# Nanobody designs against a cyanobacterial transposase

The target was a transposase from Cyanophyceae, possibly a single domain of the full protein. The site was an exposed stretch of β-sheet and its flanking helices, with aromatic and aliphatic side chains bordered by charged ones. All structures and binding outcomes here were predicted by computation, not measured.

Target sequence: MSIDDPRQVRLLIEKMEASLPIPVRATPETLKIAETKGERYKPDHQFSIDKIFYTGDEGGIICSLKNESGKQTGLICSLTHLRIDNDHPLAADIQSYQKKRSMRIALQDGKTGKALRIAKQNRPKKGFGK

Starting nanobody sequence: QVQLQESGGGLVQAGGSLRLSCAASGRTLQMNIMGWYRQAPGKERELVATINSVRVPTYADSVRGRFTIARDNAKNTVYLQMNSLNPEDTAVYYCNAIHVDLENMKLDYYWGQGTQVTVSS

Backbone model:
Amino acid sequence: MSIDDPRQVRLLIEKMEASLPIPVRATPETLKIAETKGERYKPDHQFSIDKIFYTGDEGGIICSLKNESGKQTGLICSLTHLRIDNDHPLAADIQSYQKKRSMRIALQDGKTGKALRIAKQNRPKKGFGK
Amino acid sequence: QVQLQESGGGLVQAGGSLRLSCAASGRTLQMNIMGWYRQAPGKERELVATINSVRVPTYADSVRGRFTIARDNAKNTVYLQMNSLNPEDTAVYYCNAIHVDLENMKLDYYWGQGTQVTVSS
Repeated sequence: MSIDDPRQVRLLIEKMEASLPIPVRATPETLKIAETKGERYKPDHQFSIDKIFYTGDEGGIICSLKNESGKQTGLICSLTHLRIDNDHPLAADIQSYQKKRSMRIALQDGKTGKALRIAKQNRPKKGFGK
Repeated sequence: QVQLQESGGGLVQAGGSLRLSCAASGRTLQMNIMGWYRQAPGKERELVATINSVRVPTYADSVRGRFTIARDNAKNTVYLQMNSLNPEDTAVYYCNAIHVDLENMKLDYYWGQGTQVTVSS
């Protein structure tokens, strides 16, 4: 069983390439990796995606990050470890990929309960009475 | 060590066509992105086209519709078909490849030596 859907990946990458740079925030896990390389960022620091790589099921969609100032960070990470603003035009597509990949990894690792929780997650909706 | 070898450059009349090729030799690593850059005299090197491992291409606006990038993953080779050439396309064209080292979470960049493309009016 493959982790990524090849058609979803191709379509998503096409859209992301056309929209670069894409503003994102990193997860705590990604910021920890930056610290091991001597780079420390605030938890809410905004990066932008400037390059996208597909690395198959092993790594999935990998992103290269720049600082908001445009300075190269040297940081690369999985798209699943990035947070996109819900208002971004690609937010739904990116979040769908992140959810599907995270669910499939949990299933591959035998964590059926975690996979089910991920599968039931809903995307937040802005301005929808909540 | 990975080395990139370009071929297919040369002199061509305006409106003509050329096909550039770039093969990676040495190690047989699959390149996550392959592409072409160009540098005209007195200008900065600029992106022409890229293609990733799922064959999604990107193009600079100045070449969109005239140039087509393709890759042969079995040969670790990238091609640039250049049609409707004009004198502004005159430049040294450089092959570029990027490998994602997932073990070390870093990018490995490779560059060719360049091939001259000259378009006469």

Residues are numbered sequentially along each chain, without an antibody numbering scheme. In the starting model, the nanobody's CDR2 lay against target Y54 and the helix bearing R10, I13 and E14. CDR1 met target F53 and Y54, while CDR3 covered F53, T55, I62 and I76. Mutations were made in the nanobody, each set on the best design at that point, called the working design.

## 1. N52V and R55W

With N52V and R55W in CDR2, predicted binding went down. Binder N52 had only brushed target I13, and the valine gained contact with target Y54. However, binder R55 had made a backbone hydrogen bond to target R10, which the tryptophan merely grazed. Binder V54 also lost its bond to R10, and N32 lost contact with target F53. These losses probably outweighed the gain, and the starting sequence remained the working design.

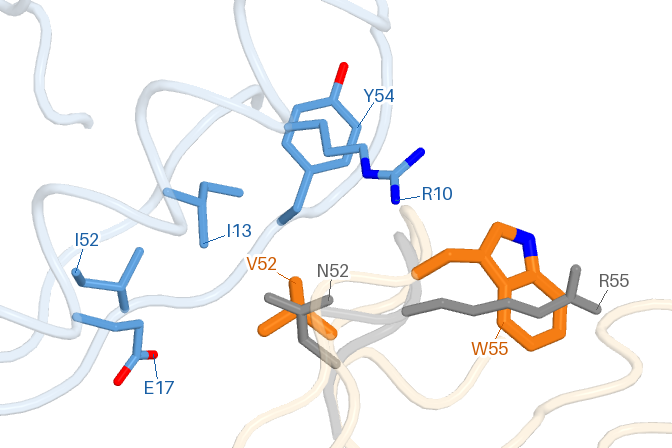
R55W and N52V near target R10, I13 and Y54, with old side chains in gray, new ones in orange and target residues in blue. The close-ups each come from a single predicted structure, whose polar contacts are dashed; the text goes by what most predictions agree on, which may be fewer bonds.

## 2. S53T and T58V

The CDR2 mutations S53T and T58V enhanced predicted affinity. Threonine at binder position 53 preserved the serine's hydrogen bond to the backbone of target Y54. At position 58, a glancing contact with target E17 became a firmer one, perhaps because valine suited the hydrocarbon part of the glutamate. Neither mutation could be credited alone, and both entered the working design.

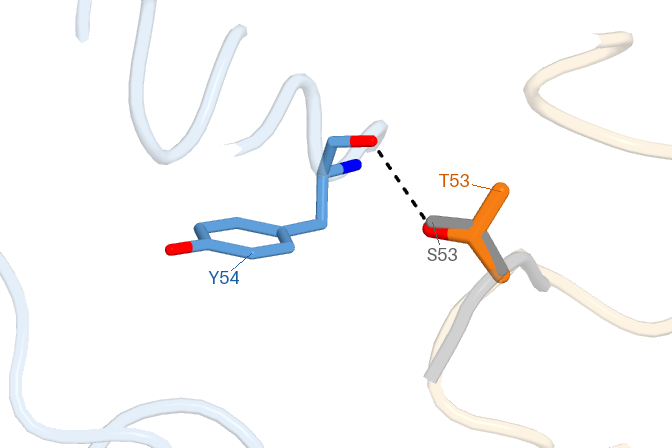
S53T beside target Y54.

## 3. I33L and L102F

Given I33L in CDR1 and L102F in CDR3, predicted binding dropped sharply. Binder I33 had rested on target F53, and L102 had fitted against target T55, E58, G59 and I62. The variant could not be placed reliably, so its new contacts were unknown. A rigid ring may have fitted poorly in the leucine's space, though the change in branching at position 33 could also have mattered. Neither mutation was kept.

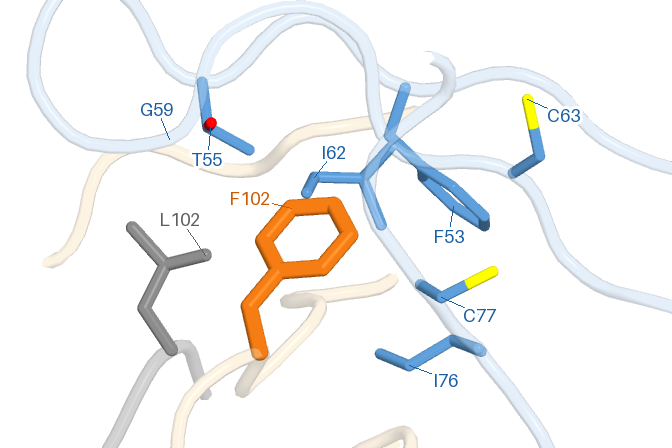
L102F near target T55, G59 and I62, with the variant laid onto the earlier design's pose.

## 4. N104Y and M105L

When CDR3 received N104Y and M105L, modelled binding went down. Binder N104 had lightly touched target K37, and the tyrosine found no lasting partner. Binder M105 had made a backbone hydrogen bond to K37 and nestled against target I76 and C77, whereas leucine only skimmed the target's I33, K37 and I76. Methionine's longer, unbranched chain may have reached this surface more easily. The working design was unchanged.

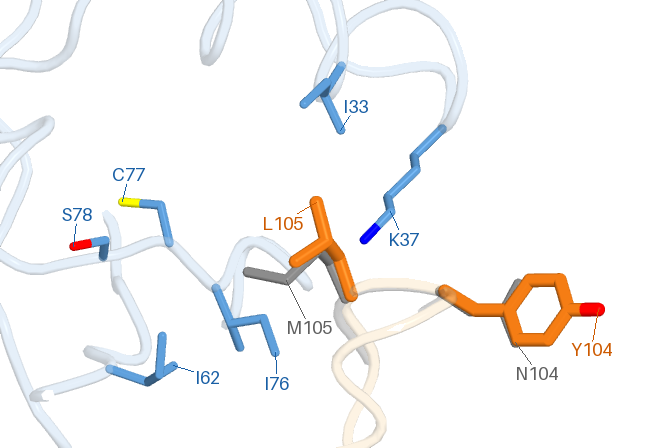
M105L and N104Y near target K37, I76 and C77.

## 5. I98F, L102Y and L107F

The CDR3 mutations I98F, L102Y and L107F greatly reduced predicted affinity. Binder I98 and L107 had both leaned on target F53, with L107 also reaching I76, while L102 had occupied the patch around target G59 and I62. No dependable binding mode emerged. Three added rings may have crowded a surface already covered by aliphatic side chains, and the set was dropped.

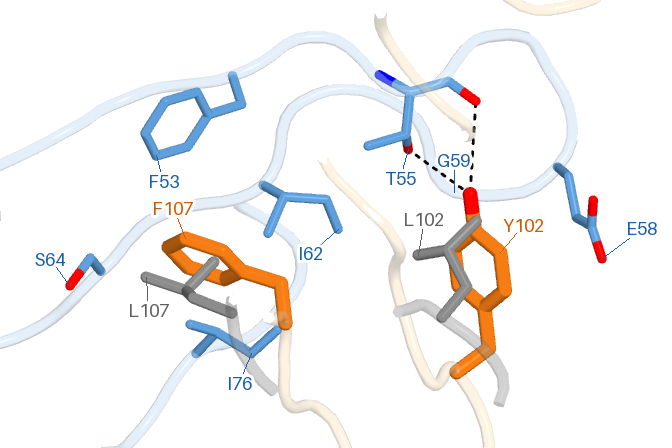
L102Y and L107F near target F53, T55, I62 and I76.

## 6. V56L and V58P

With V56L and V58P in CDR2, expected binding fell steeply. Binder V56 had sat against R10, I13 and E14 on the target helix, and V58 against E17. The model gave no trustworthy arrangement for the variant. Leucine is longer than valine, and proline removes a backbone hydrogen-bond donor, so either might have disturbed the fit along the helix. Both valines stayed.

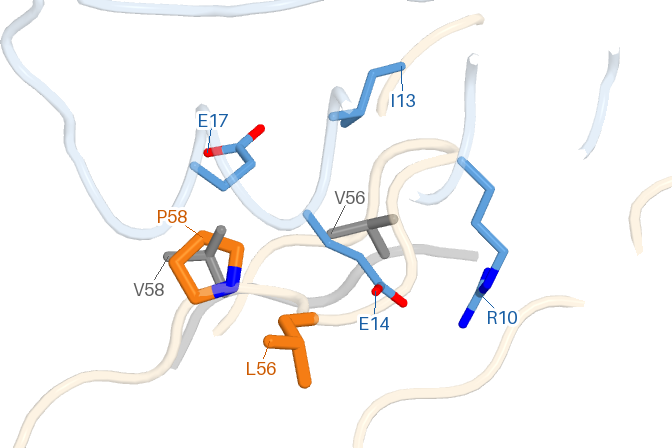
V56L and V58P near target R10, I13, E14 and E17, with the variant laid onto the earlier design's pose.

## 7. I33S, L107W and Y109F

After I33S in CDR1 and L107W and Y109F in CDR3, predicted binding went far down. Binder I33 and L107 had both contacted target F53, while Y109 had only grazed target K51. The variant's position was too uncertain to show contacts. Shrinking one neighbor of F53 while greatly enlarging another may have spoiled the fit around that ring. None of the mutations was retained.

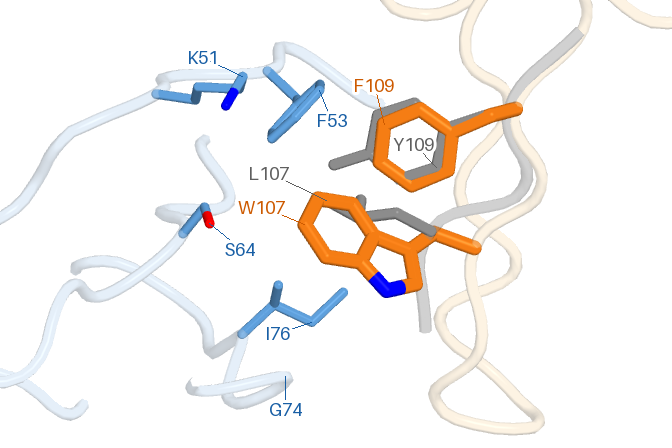
L107W and Y109F near target K51, F53 and I76, with the variant laid onto the earlier design's pose.

## 8. I98L, L102T and L107F

The CDR3 mutations I98L, L102T and L107F strongly reduced modelled affinity. They altered two contacts with target F53 and put a smaller, polar residue against the patch around target I62. No reliable complex was obtained to explain the loss. This design shared L107F with design 5, which made that mutation a suspect without isolating it. The working design stood.

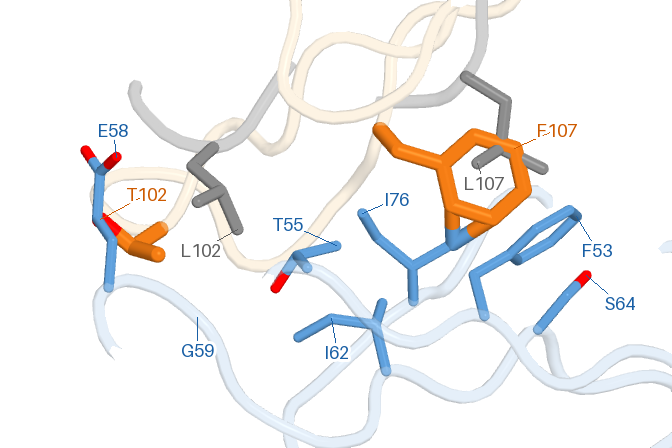
L107F and L102T near target F53, T55, I62 and I76.

## 9. V58I, V100I and L102P

Given V58I in CDR2 and V100I and L102P in CDR3, predicted binding dropped a long way. Binder V58 had contacted target E17, and V100 had spanned target F53 and T55. Each isoleucine added just one carbon, whereas proline both removed the reach of L102 and constrained the loop. Proline was thus a plausible cause, but the uncertain model left this open. All three were discarded.

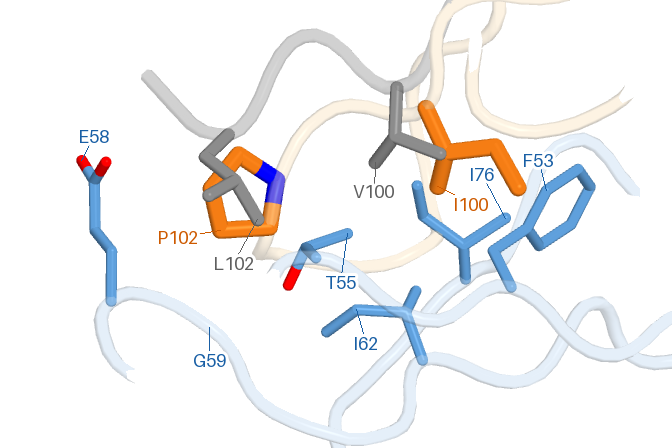
V100I and L102P near target F53, T55 and I62, with the variant laid onto the earlier design's pose.

## 10. I33F, T53L and L107W

With I33F, T53L and L107W, one in each CDR, computed binding went down heavily. Leucine lacked the hydroxyl of binder T53, which had been hydrogen-bonded to the backbone of target Y54. The other mutations put large rings at two positions bordering target F53. Crowding there was possible, although the variant could not be positioned well enough to tell. The set was not carried forward.

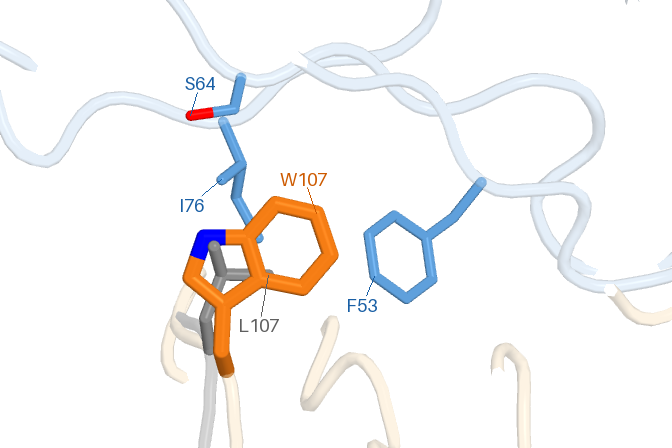
L107W near target F53, S64 and I76.

## 11. V56W and I98M

The mutations V56W in CDR2 and I98M in CDR3 reduced predicted affinity. Methionine kept the contact with target F53. Tryptophan still touched target R10 but exchanged I13 and E14 for P6, V9 and Y54, and the nanobody shifted.

Binder N32 gained contact with target T55, L102 reached C77, and N104 formed a backbone hydrogen bond to K37. However, N32 left target F53, and both N32 and T53 lost their bonds to the target's Y54 backbone. The bulky tryptophan may have pushed the binder away from that strand. Neither mutation was adopted.

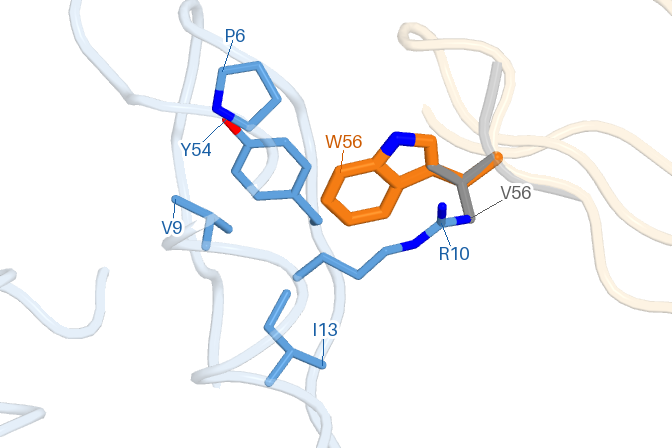
V56W near target P6, V9, R10 and Y54, with the old binder laid onto the new pose.

## 12. I33N, V54P and L102G

Given I33N in CDR1, V54P in CDR2 and L102G in CDR3, modelled binding dropped. Asparagine stayed against target F53 and added a hydrogen bond to the backbone of target I52. Proline retained the backbone bond to target R10 and the contact with Y54, but lay less closely against R10.

Glycine lost the leucine's hold on target T55, E58, G59 and I62. The binder also moved, and its M105 left target C77. Emptying the L102 patch probably cost more than the new bond supplied, and the working design was unchanged.

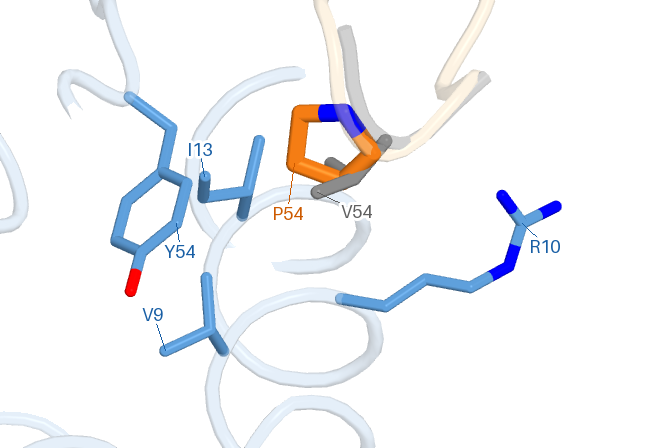
V54P near target V9, R10, I13 and Y54.

## 13. M31L, I33E and K106E

With M31L and I33E in CDR1 and K106E in CDR3, predicted binding went up. Glutamate at binder position 33 maintained contact with target F53 and added a salt bridge to target K51. Neither residue at position 31 engaged the target consistently, and E106 only brushed target K37 and I76, much as the lysine had brushed I76. The salt bridge was the likeliest explanation, though it was not tested alone. All three joined the working design.

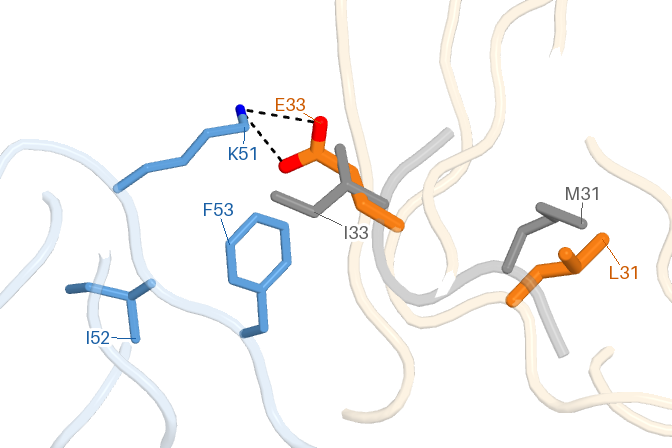
I33E and M31L, shown with target K51, I52 and F53.

## 14. Q30P, T53I and E103A

The mutations Q30P, T53I and E103A, one per CDR, enhanced predicted affinity. At binder position 53, isoleucine traded the hydrogen bond to target Y54 for nonpolar contact with the same residue. Proline gave up the faint contacts of Q30 with target Y54 and T55, and position 103 had no persistent partner before or after. Elsewhere, binder V56 settled against target R10, while N32 lost contact with F53.

Isoleucine may have suited the tyrosine while preserving threonine's β-branched shape, but effects of the other mutations on the loops could not be excluded. All three were carried forward.

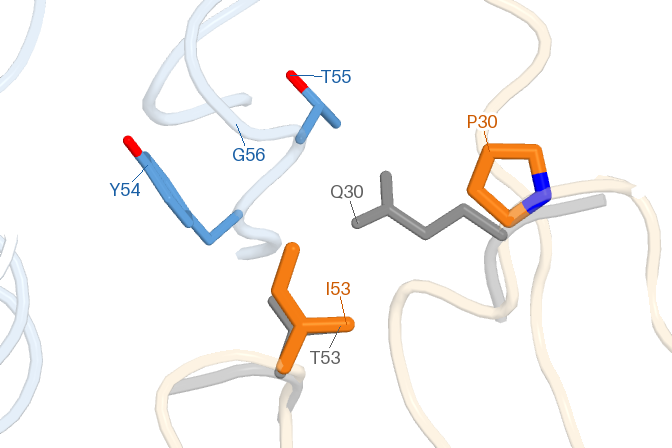
T53I and Q30P near target Y54, T55 and G56.

## 15. E33N, V54A and L102F

Given E33N in CDR1, V54A in CDR2 and L102F in CDR3, expected binding dropped severely. Asparagine removed the charge that had paired with target K51, alanine shortened a side chain resting on target Y54, and phenylalanine enlarged the residue beside target I62. No credible complex was available to separate these effects. The mutations were rejected.

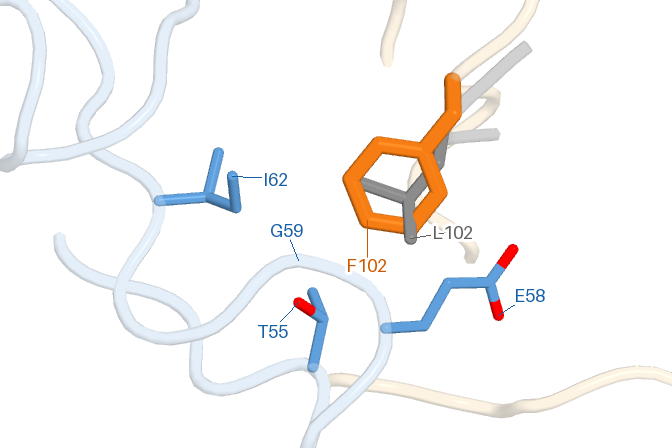
L102F near target T55, E58, G59 and I62.

## The best design and what the target favored

Design 14 was the best overall, carrying Q30P, M31L, I33E, S53I, T58V, E103A and K106E relative to the start. Its predicted binding was far better than that of the starting nanobody, and its interface was modelled with confidence.

Final nanobody sequence: QVQLQESGGGLVQAGGSLRLSCAASGRTLPLNEMGWYRQAPGKERELVATINIVRVPVYADSVRGRFTIARDNAKNTVYLQMNSLNPEDTAVYYCNAIHVDLANMELDYYWGQGTQVTVSS

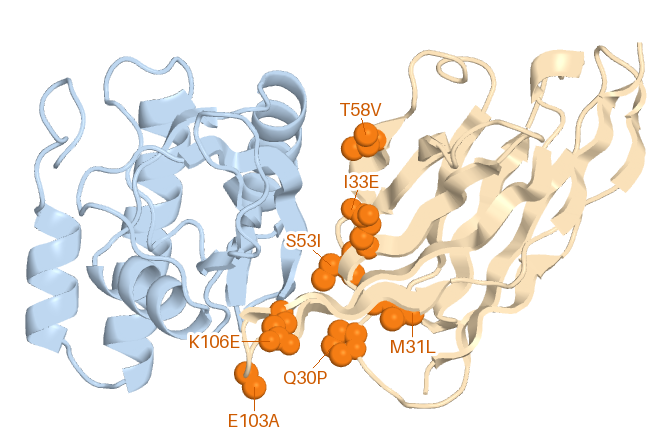
The final complex, with the target in pale blue, the binder in pale orange and side chains that differ from the start as orange spheres.

The predictions favored aliphatic CDR3 side chains over the target's sheet: binder I98, V100 and L107 around target F53, and L102 against T55, E58, G59 and I62. They also favored flexible M105 against target I62, I76 and C77, with its backbone bonded to K37. In CDR1, the preferred arrangement was an acidic residue at position 33 facing target K51, with N32 bonded to the target's Y54 backbone.

In CDR2, the models favored compact, β-branched side chains: binder I53 and V54 on target Y54, V56 on R10, I13 and E14, and V58 on E17. Binder V54 and R55 supplied backbone hydrogen bonds to target R10.

The predictions argued against replacing L102, putting aromatic rings at binder positions 33, 98 or 107, enlarging V56, or losing the bonds to target R10. Every design that did so fared worse, although each carried several mutations, so these cautions remain inferences.